The surface covered by this antibody Fv combined β-strands, loops and flanking helices of a DUF3303 domain-containing protein from Saccharopolyspora shandongensis. Every structure and binding effect described here was computed from a structure prediction, not measured.

Target sequence: MLWYCRFKWHQHTRADDVRRRVLEQHEQRTDVAGKIKGWYNLAGGGAGFILLESDDPQQVSEILQPYMDLISWDVHVVYELSYQKAIEEFRKQLQANA

Starting Fv: VH: QVQLVQSGAEVKKPGSSVKVSCKASGGSFGLFLISWVRQAPGQGLEWMGWILPIHDMTNYAQKFQGRVIITADESSNTAYMELNSLKSEDTAVYYCAKDLDSEEGFIITIGEGGLDIWGQGTMVTVSS VL: DIVLTQTPLSLPVSLGDQASISCRSSQSVLDNIFPRPVHWYLQKPGQSPKLLIYKTSNRASGVPDRFSGSGSGTDFTLKISRVEAEDLGVYFCSQSDALVRITFGAGTKLELK

The two are predicted to dock like this:
């Protein structure tokens, strides 16, 4: 399963606190890098999302929980949709609505 | 708009199998999250599993794991539920149902909106 | 696995009464990472279930405003402000787990006294 893990820093969270925590977690867990399919920050900072691949919600929780004093998470199961496939499906949907 | 039409009633003997079809009209079948839900006479609703056709991704209730097979054919906009090794306790109305689409921008999540479109149901009777 | 406990199992009413149906989840929501939405359905005799409320409090298309949903944590409620004859039937709650596996409550029969 592909997990969309949206994050937002808490009001008091500083960038070096997040960086330090990420490095601490990297030292403790060697299996996380292979599960991260994407990591995206908002250009303005303080928010973004991570794409995780796992079939085990406990693994997802174990990856995200160590940050919860610094970061709020909003997690959803998602699927990939190519641009071409999206166009094809949207045409079908709009024709059905007509 | 979107409609789900199921195959007709079936009478089966114990130990046999049944395969119920669910044909979608309208919408984007490949993007539908199709659940199968059954209801024994006078009983409540029991979720069996779902399929997301575009990725051939399935999930099954533990009670049915190993007995149920859910498939989809995008060319015919049809989902199927096959239940094997039938027992009298499997006598029920079998429904297919579509999850409500998510509208979170360009990010499409699955399974969060409830089952908004239901088929008419298929009675499967298992008797000797 | 989630267990949903509905109360009451039978709710006799007079037309025009307010009705309230409870759904309690066995799953803890102390881990707020995963969405675990609760939905409500009405099934009338001889018909397929119909979605009434999704994600706790959102009315489905065509559902009258006398229906409202609320709740948080493990406790969820469906209310009908003034019961009409067309509201009679069996109400089910449902909840999905983190793997998007669905559980239904046992149902609440709303019936005339």
């Amino acid at each position: 399963m592909l997990w969309y893990c949206r994050f937002k820093w808490h009001q008091h969270t500083r960038a070096d606190d997040v960086r330090r925590r990420v490095l601490e977690q990297h030292e403790q867990r060697t299996d996380v890098a292979g599960k991260i399919k994407g990591w995206y920050n908002l250009a303005g900072g303080g928010a973004g999302f991570i794409l995780l691949e796992s079939d085990d919600p406990q693994q997802v929780s174990e990856i995200l929980q160590p940050y919860m004093d610094l970061i709020s998470w909003d997690v959803h199961v998602v699927y990939e949709l190519s641009y071409q496939k999206a166009i094809e499906e949207f045409r079908k949907q709009l024709q059905a609505n007509a | 708009q979107v409609q789900l039409v199921q195959s007709g009633a079936e009478v089966k003997k114990p130990g046999s199998s049944v395969k119920v079809s669910c044909k979608a009209s309208g919408g984007s079948f490949g993007l539908f999250l199709i659940s199968w839900v059954r209801q024994a006479p006078g009983q409540g609703l029991e979720w069996m599993g779902w399929i997301l056709p575009i990725h051939d991704m399935t999930n099954y209730a533990q009670k049915f794991q190993g007995r149920v097979i859910i498939t989809a054919d995008e060319s015919s906009n049809t989902a199927y539920m096959e239940l094997n090794s039938l027992k009298s306790e499997d006598t029920a109305v079998y429904y297919c149902a579509k999850d409500l689409d998510s509208e979170e921008g360009f990010i499409i999540t699955i399974g969060e909106g409830g089952l908004d479109i239901w088929g008419q149901g298929t009675m499967v009777t298992v008797s000797s | 696995d989630i267990v949903l406990t509905q109360t009451p199992l039978s709710l006799p009413v007079s037309l025009g009464d307010q009705a309230s149906i409870s759904c309690r989840s066995s799953q803890s929501v102390l881990d707020n990472i995963f969405p675990r939405p609760v939905h409500w359905y009405l099934q009338k005799p001889g018909q397929s279930p119909k979605l009434l409320i999704y994600k706790t409090s959102n009315r489905a298309s065509g559902v009258p405003d006398r229906f409202s949903g609320s709740g948080s944590g493990t406790d969820f409620t469906l209310k009908i402000s003034r019961v009409e004859a067309e509201d009679l039937g069996v109400y089910f709650c449902s909840q999905s787990d983190a793997l998007v596996r669905i559980t239904f409550g046992a149902g609440t029969k709303l019936e005339l006294k």

Numbering is sequential along each chain. Binder residues are marked VH or VL, and unmarked residues belong to the target. Each mutant was compared with the parent sequence, the best design up to that point.

## Mutant 1: VH G26Y

VH Gly26, in CDR-H1, only grazed Ala96. With tyrosine there, predicted binding was improved, and the substitution was kept. The ring lay against Ala96 and Asn97, probably covering surface that glycine could not reach. The backbone of VH Phe29 and VH Gly30 gained hydrogen bonds to Glu89, while VH Ser28 lost its bond to that residue.

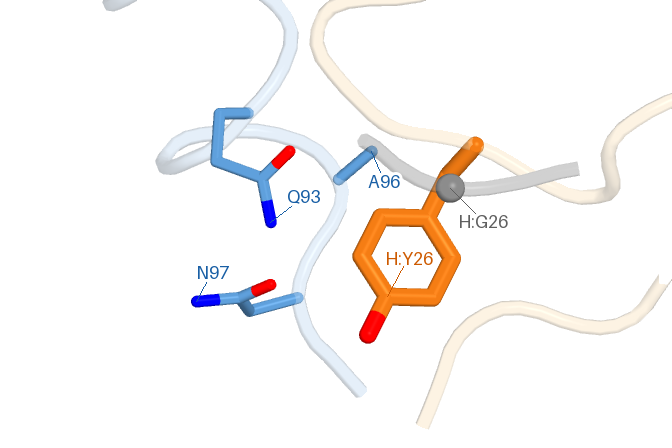
VH G26Y near Gln93, Ala96 and Asn97, with the old side chain gray, the new one orange and target residues blue. Each close-up shows one of several predicted models, with close polar atoms joined by dashes; the text counts only contacts that most of the models share.

## Mutant 2: VH L31F

VH Leu31 sat against Tyr79, Leu81 and Glu89. The phenylalanine mutant was predicted to bind much more weakly and had no reliable bound structure. A rigid ring may have been too bulky for this space.

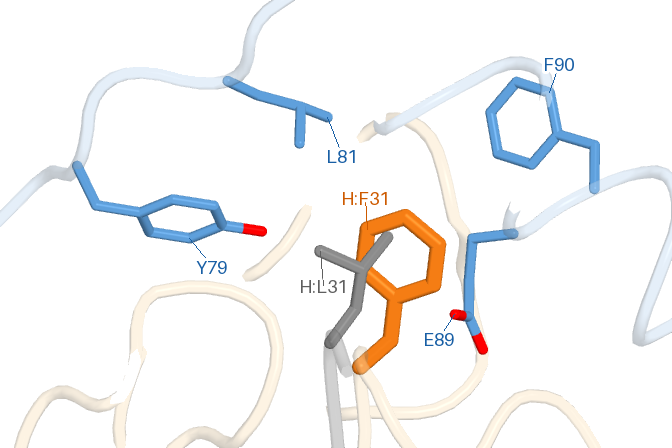
VH L31F with Tyr79, Leu81, Glu89 and Phe90.

## Mutant 3: VH N59K

VH Asn59, in CDR-H2, made marginal contact with Met1. Lysine left predicted binding essentially unchanged and was not adopted. It too only brushed Met1, while a few contacts elsewhere disappeared.

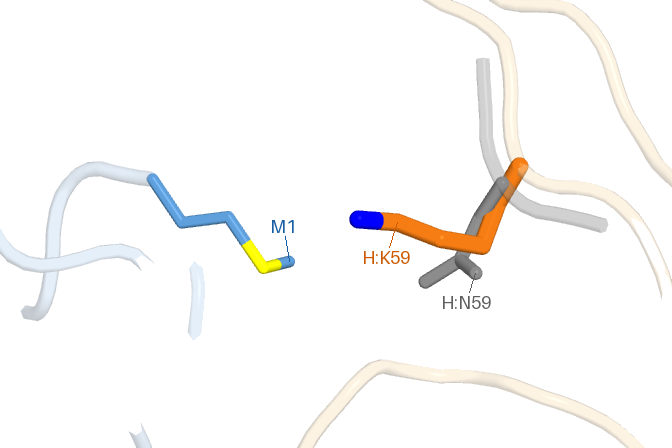
VH N59K beside Met1.

## Mutant 4: VH G27V + VH I110K + VL P35D

VH Gly27 skimmed Lys92 and Gln93, and VL Pro35 skimmed Val75 and His76. VH Ile110, in CDR-H3, paired its backbone with Val77 and rested on Val77 and Tyr79. The combination was expected to hurt badly, and its placement was uncertain. Burying lysine on a hydrophobic patch was one plausible cause.

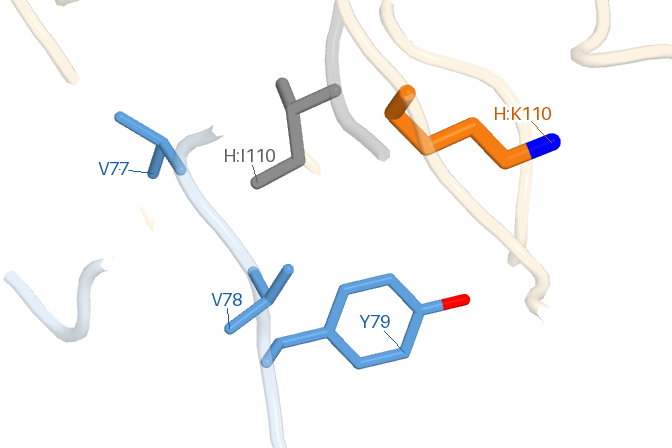
VH I110K with Val77, Val78 and Tyr79.

## Mutant 5: VH H55Q + VH T109P + VL V100M

VH His55 touched Tyr79 and hydrogen-bonded to the Glu80 backbone, VH Thr109 met His76, and VL Val100 met Val77. Predicted binding fell sharply, with no dependable docking. Proline may have distorted the neighboring backbone pairing with Val77, although it was not tested alone.

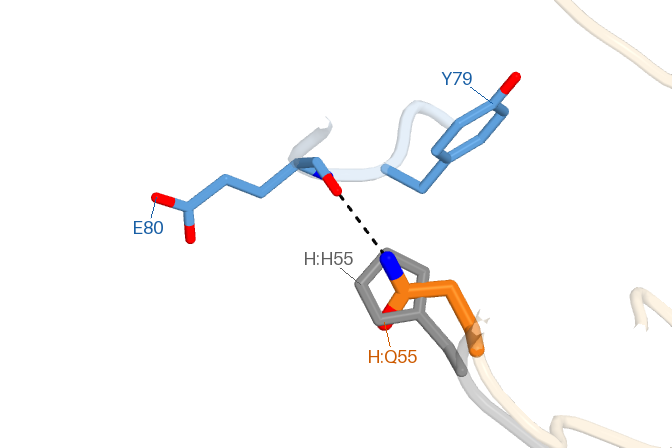
VH H55Q beside Tyr79 and Glu80.

## Mutant 6: VH N59K + VH I110L + VL V100I

VH Asn59 lay at the fringe of Met1, while VH Ile110 and VL Val100 both touched Val77. This mutant was predicted to bind more tightly and became the parent sequence. VH Leu110 preserved the backbone pairing and side-chain contacts, and VL Ile100 additionally reached Met1. Since VH N59K alone had been neutral, the hydrophobic substitutions were the likelier contributors.

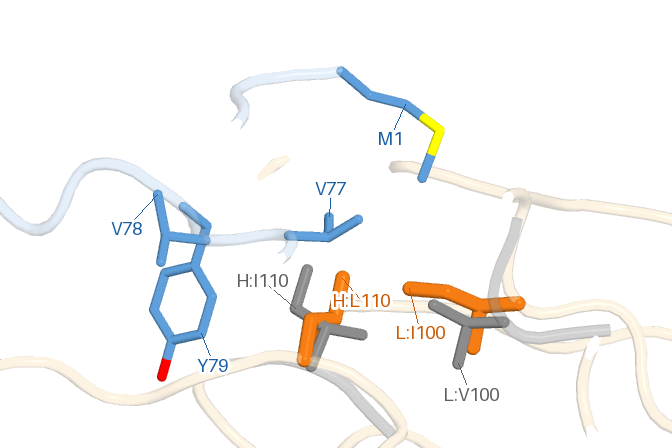
VH I110L and VL V100I with Met1, Val77, Val78 and Tyr79.

## Mutant 7: VH G27V + VL N32Y + VL I100S

VH Gly27 bordered Lys92 and Gln93, VL Asn32 grazed Gln65, and VL Ile100 bridged Met1 and Val77. A large loss of binding was predicted, without a trustworthy complex. Serine would have removed hydrophobic contact, but VH G27V, shared with mutant 4, was also suspect.

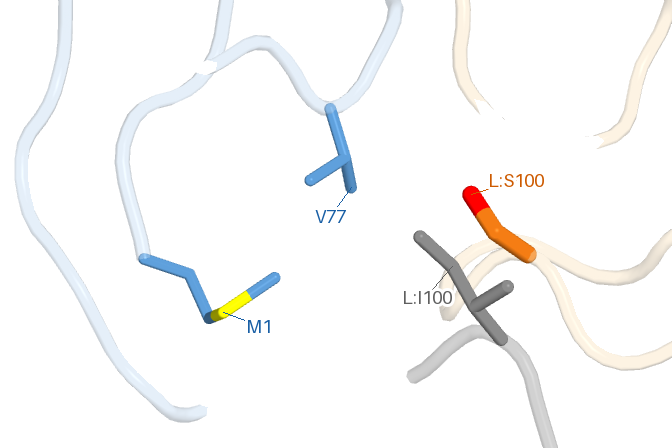
VL I100S with Met1 and Val77.

## Mutant 8: VH K59L

VH Lys59 hardly reached Met1. Leucine was expected to hurt severely, and the Fv could not be placed with confidence. So slight a contact did not explain the result, though both tolerated residues here were polar.

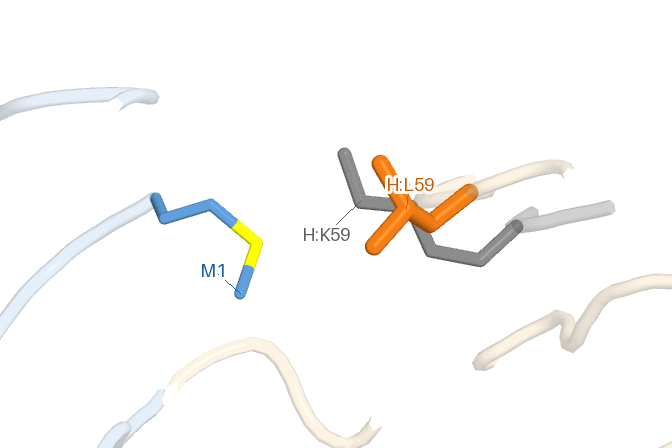
VH K59L beside Met1.

## Mutant 9: VH G30S + VH I107F + VL F34L

The VH Gly30 backbone bonded to Glu89, VH Ile107 touched Tyr4, and VL Phe34 covered Trp3, Pro57, Val60, Ser61 and Val75. Predicted binding was about the same, so the parent sequence stayed. VH Ser30 added hydrogen bonds to Lys85 and Glu89, and VH Phe107 reached Phe49 and Val78, but VL Leu34 lost Trp3 and Val75. Gains and losses may have canceled.

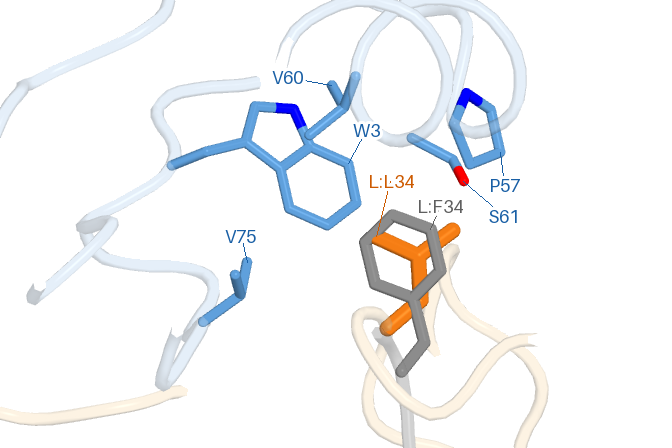
VL F34L with Trp3, Pro57, Val60, Ser61 and Val75.

## Mutant 10: VH G30R + VH E112N

VH Gly30 bonded to Glu89 through its backbone, and VH Glu112 hydrogen-bonded to His76. Predicted binding was greatly reduced, and the binding mode was unresolved. Arginine might have crowded the helix near Lys85, or the shorter asparagine might have missed His76.

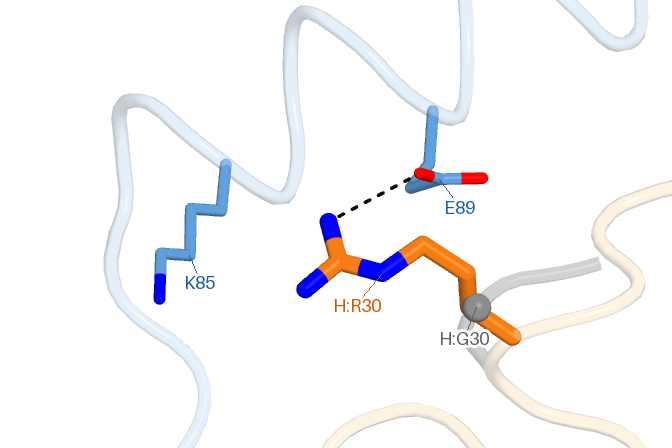
VH G30R with Lys85 and Glu89.

## Mutant 11: VH I107W + VH L110F + VL L99N

VH Ile107 contacted Tyr4, VH Leu110 lay on Val77 and Tyr79, and VL Leu99 touched Met1 and Pro57. Far weaker binding was predicted, and no convincing complex emerged. The larger rings may have overfilled the interface, or asparagine may have suited its nonpolar neighbors poorly.

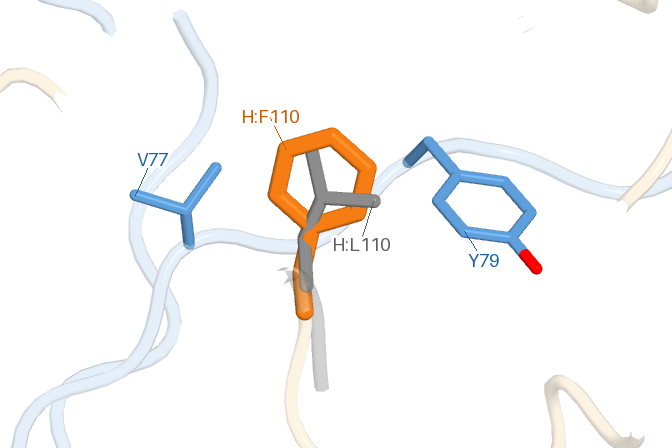
VH L110F with Val77 and Tyr79.

## Mutant 12: VH L31M + VL L99M

VH Leu31 nestled among Tyr79, Leu81 and Glu89, and VL Leu99 met Met1 and Pro57. The pair was expected to help and was carried forward. VH Met31 exchanged Tyr79 for Phe90, VH Ile54 picked up Tyr79, and VL Met99 extended to Trp3 and Asp55. Flexible methionine perhaps fitted where the ring of mutant 2 could not, though neither substitution was isolated.

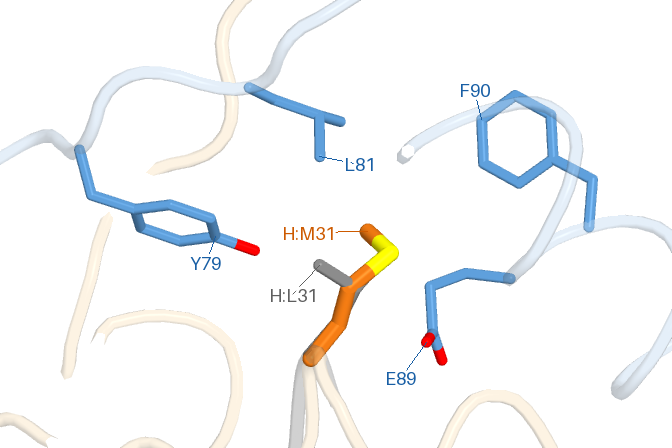
VH L31M with Tyr79, Leu81, Glu89 and Phe90.

## Mutant 13: VH G27R

VH Gly27 made only glancing contact with Lys92 and Gln93. Arginine greatly reduced predicted binding. It touched Gln93 and bonded to the Gln95 backbone, but VH Ser28 shifted and lost its hydrogen bonds to Gln93. Together with the valine mutants, this suggested that the loop needed glycine's small size or flexibility.

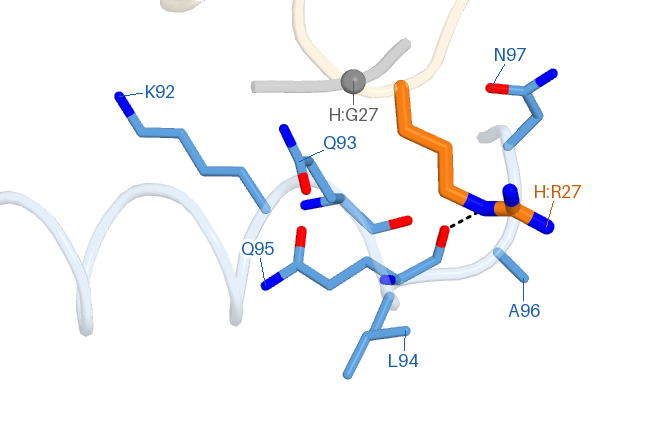
VH G27R beside the stretch from Lys92 to Asn97.

## Mutant 14: VH Y26F + VH H55Y

VH Tyr26 now rested on the target's Ala98, and VH His55 engaged Tyr79 and Glu80. This mutant was predicted to bind far more weakly. VH Phe26 contacted Ala96 and VH Tyr55 kept the histidine's contacts, but VH Ile54 left Tyr79 and the salt bridge from framework VH Glu74 to Lys85 broke. These indirect losses may have mattered.

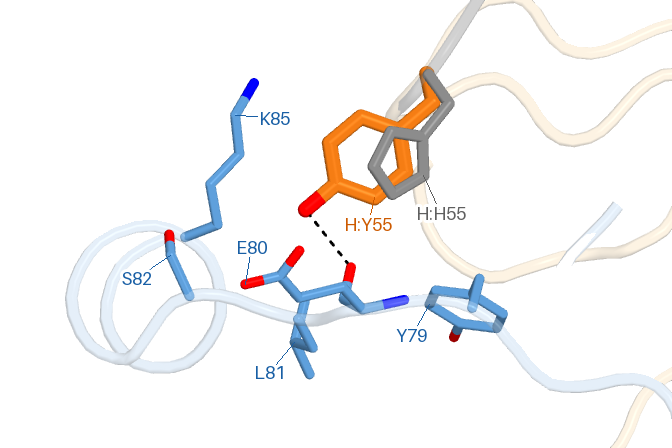
VH H55Y with Tyr79, Glu80, Leu81, Ser82 and Lys85.

## Mutant 15: VH S28H + VH T109N

VH Ser28 touched Glu89 and hydrogen-bonded to Gln93, while VH Thr109 lay against His76. Predicted binding dropped steeply, leaving the orientation in doubt. Histidine may have been too large to retain serine's bonds, although the asparagine could also have been responsible.

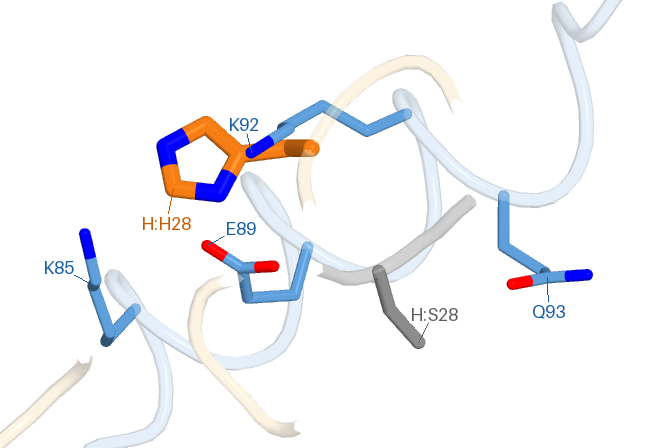
VH S28H, laid onto the parent sequence's pose, with Lys85, Glu89, Lys92 and Gln93.

## Mutant 16: VH I54L + VH T109S

VH Ile54 contacted Tyr79 and Lys85, and VH Thr109 contacted His76. These substitutions were expected to hurt. Both new residues kept the same partners, so the contacts offered no explanation. Each removed a β-branched side chain, which may have loosened the loops.

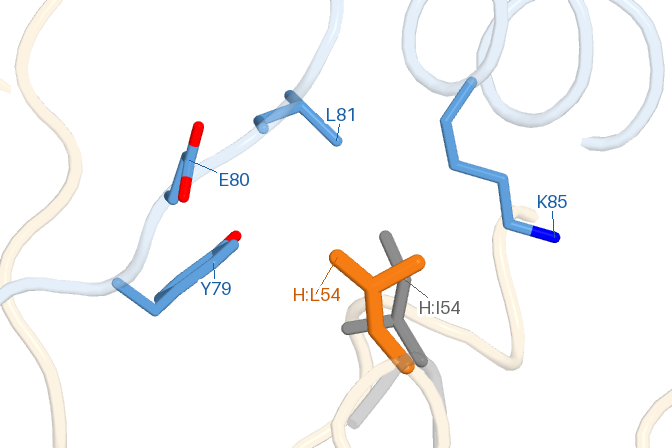
VH I54L with Tyr79, Glu80, Leu81 and Lys85.

## Mutant 17: VL I33L + VL P35K + VL M99L

VL Ile33 touched Ser61, Leu64, Gln65, Met68 and Val75, VL Pro35 had no persistent partner, and VL Met99 spanned Met1, Trp3, Asp55 and Pro57. Predicted binding was improved, and all three substitutions were kept. VL Lys35 formed a salt bridge with Asp74 and lay against His76. VL Leu33 traded Gln65 and Met68 for Trp73, and the restored VL Leu99 touched just Met1 and Pro57. The charge pair was a plausible, though not isolated, source of the gain, and the aspartate of mutant 4 might instead have repelled Asp74.

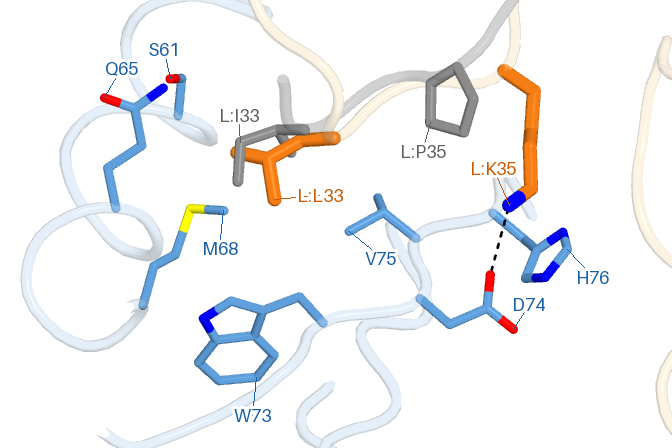
VL I33L and VL P35K with Ser61, Gln65, Met68, Trp73, Asp74, Val75 and His76.

## What the predictions favored

Mutant 17 was the best design overall, with a confidently modelled interface and far tighter predicted binding than the starting Fv. It carried VH G26Y + L31M + N59K + I110L and VL I33L + P35K + V100I.

Final Fv: VH: QVQLVQSGAEVKKPGSSVKVSCKASYGSFGMFLISWVRQAPGQGLEWMGWILPIHDMTKYAQKFQGRVIITADESSNTAYMELNSLKSEDTAVYYCAKDLDSEEGFIITLGEGGLDIWGQGTMVTVSS VL: DIVLTQTPLSLPVSLGDQASISCRSSQSVLDNLFKRPVHWYLQKPGQSPKLLIYKTSNRASGVPDRFSGSGSGTDFTLKISRVEAEDLGVYFCSQSDALIRITFGAGTKLELK

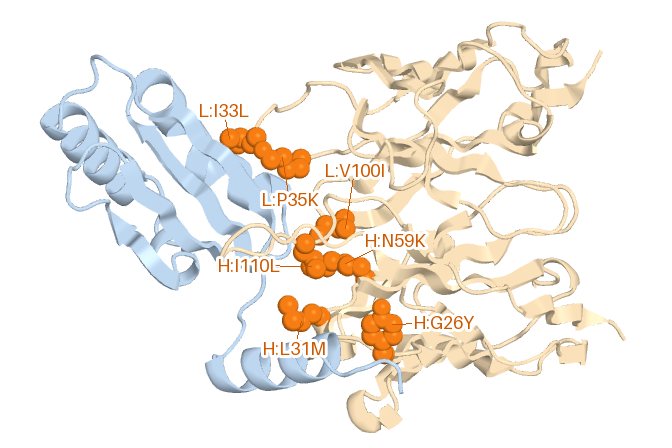
The final complex, with the target pale blue, the binder pale orange and side chains that differ from the start as orange spheres.

At the center, the predictions favored backbone pairing with Val77 and medium-sized aliphatic residues at VH 110 and VL 100, covering Val77, Tyr79 and Met1. They also favored hydrophobic side chains at VL 33, 34 and 99, over Trp3, Pro57, Val60, Leu64 and Val75, and methionine at VH 31, against Leu81 and Phe90.

Around this core, the favored design placed VL Lys35 by Asp74, VH Glu74 by Lys85, and VH Thr109 and VH Glu112 by His76. VH His55 bonded to Glu80, small CDR-H1 residues bonded to Glu89 and Gln93, and VH Tyr26 lay near the target's C-terminus.

The clearest things to avoid, each predicted to hurt on its own, were arginine for VH Gly27, phenylalanine at VH 31 and leucine at VH 59. Evidence from combined substitutions also argued, less firmly, against charge or a ring at VH 110, polar residues at VL 99 or 100, and replacing VH Thr109.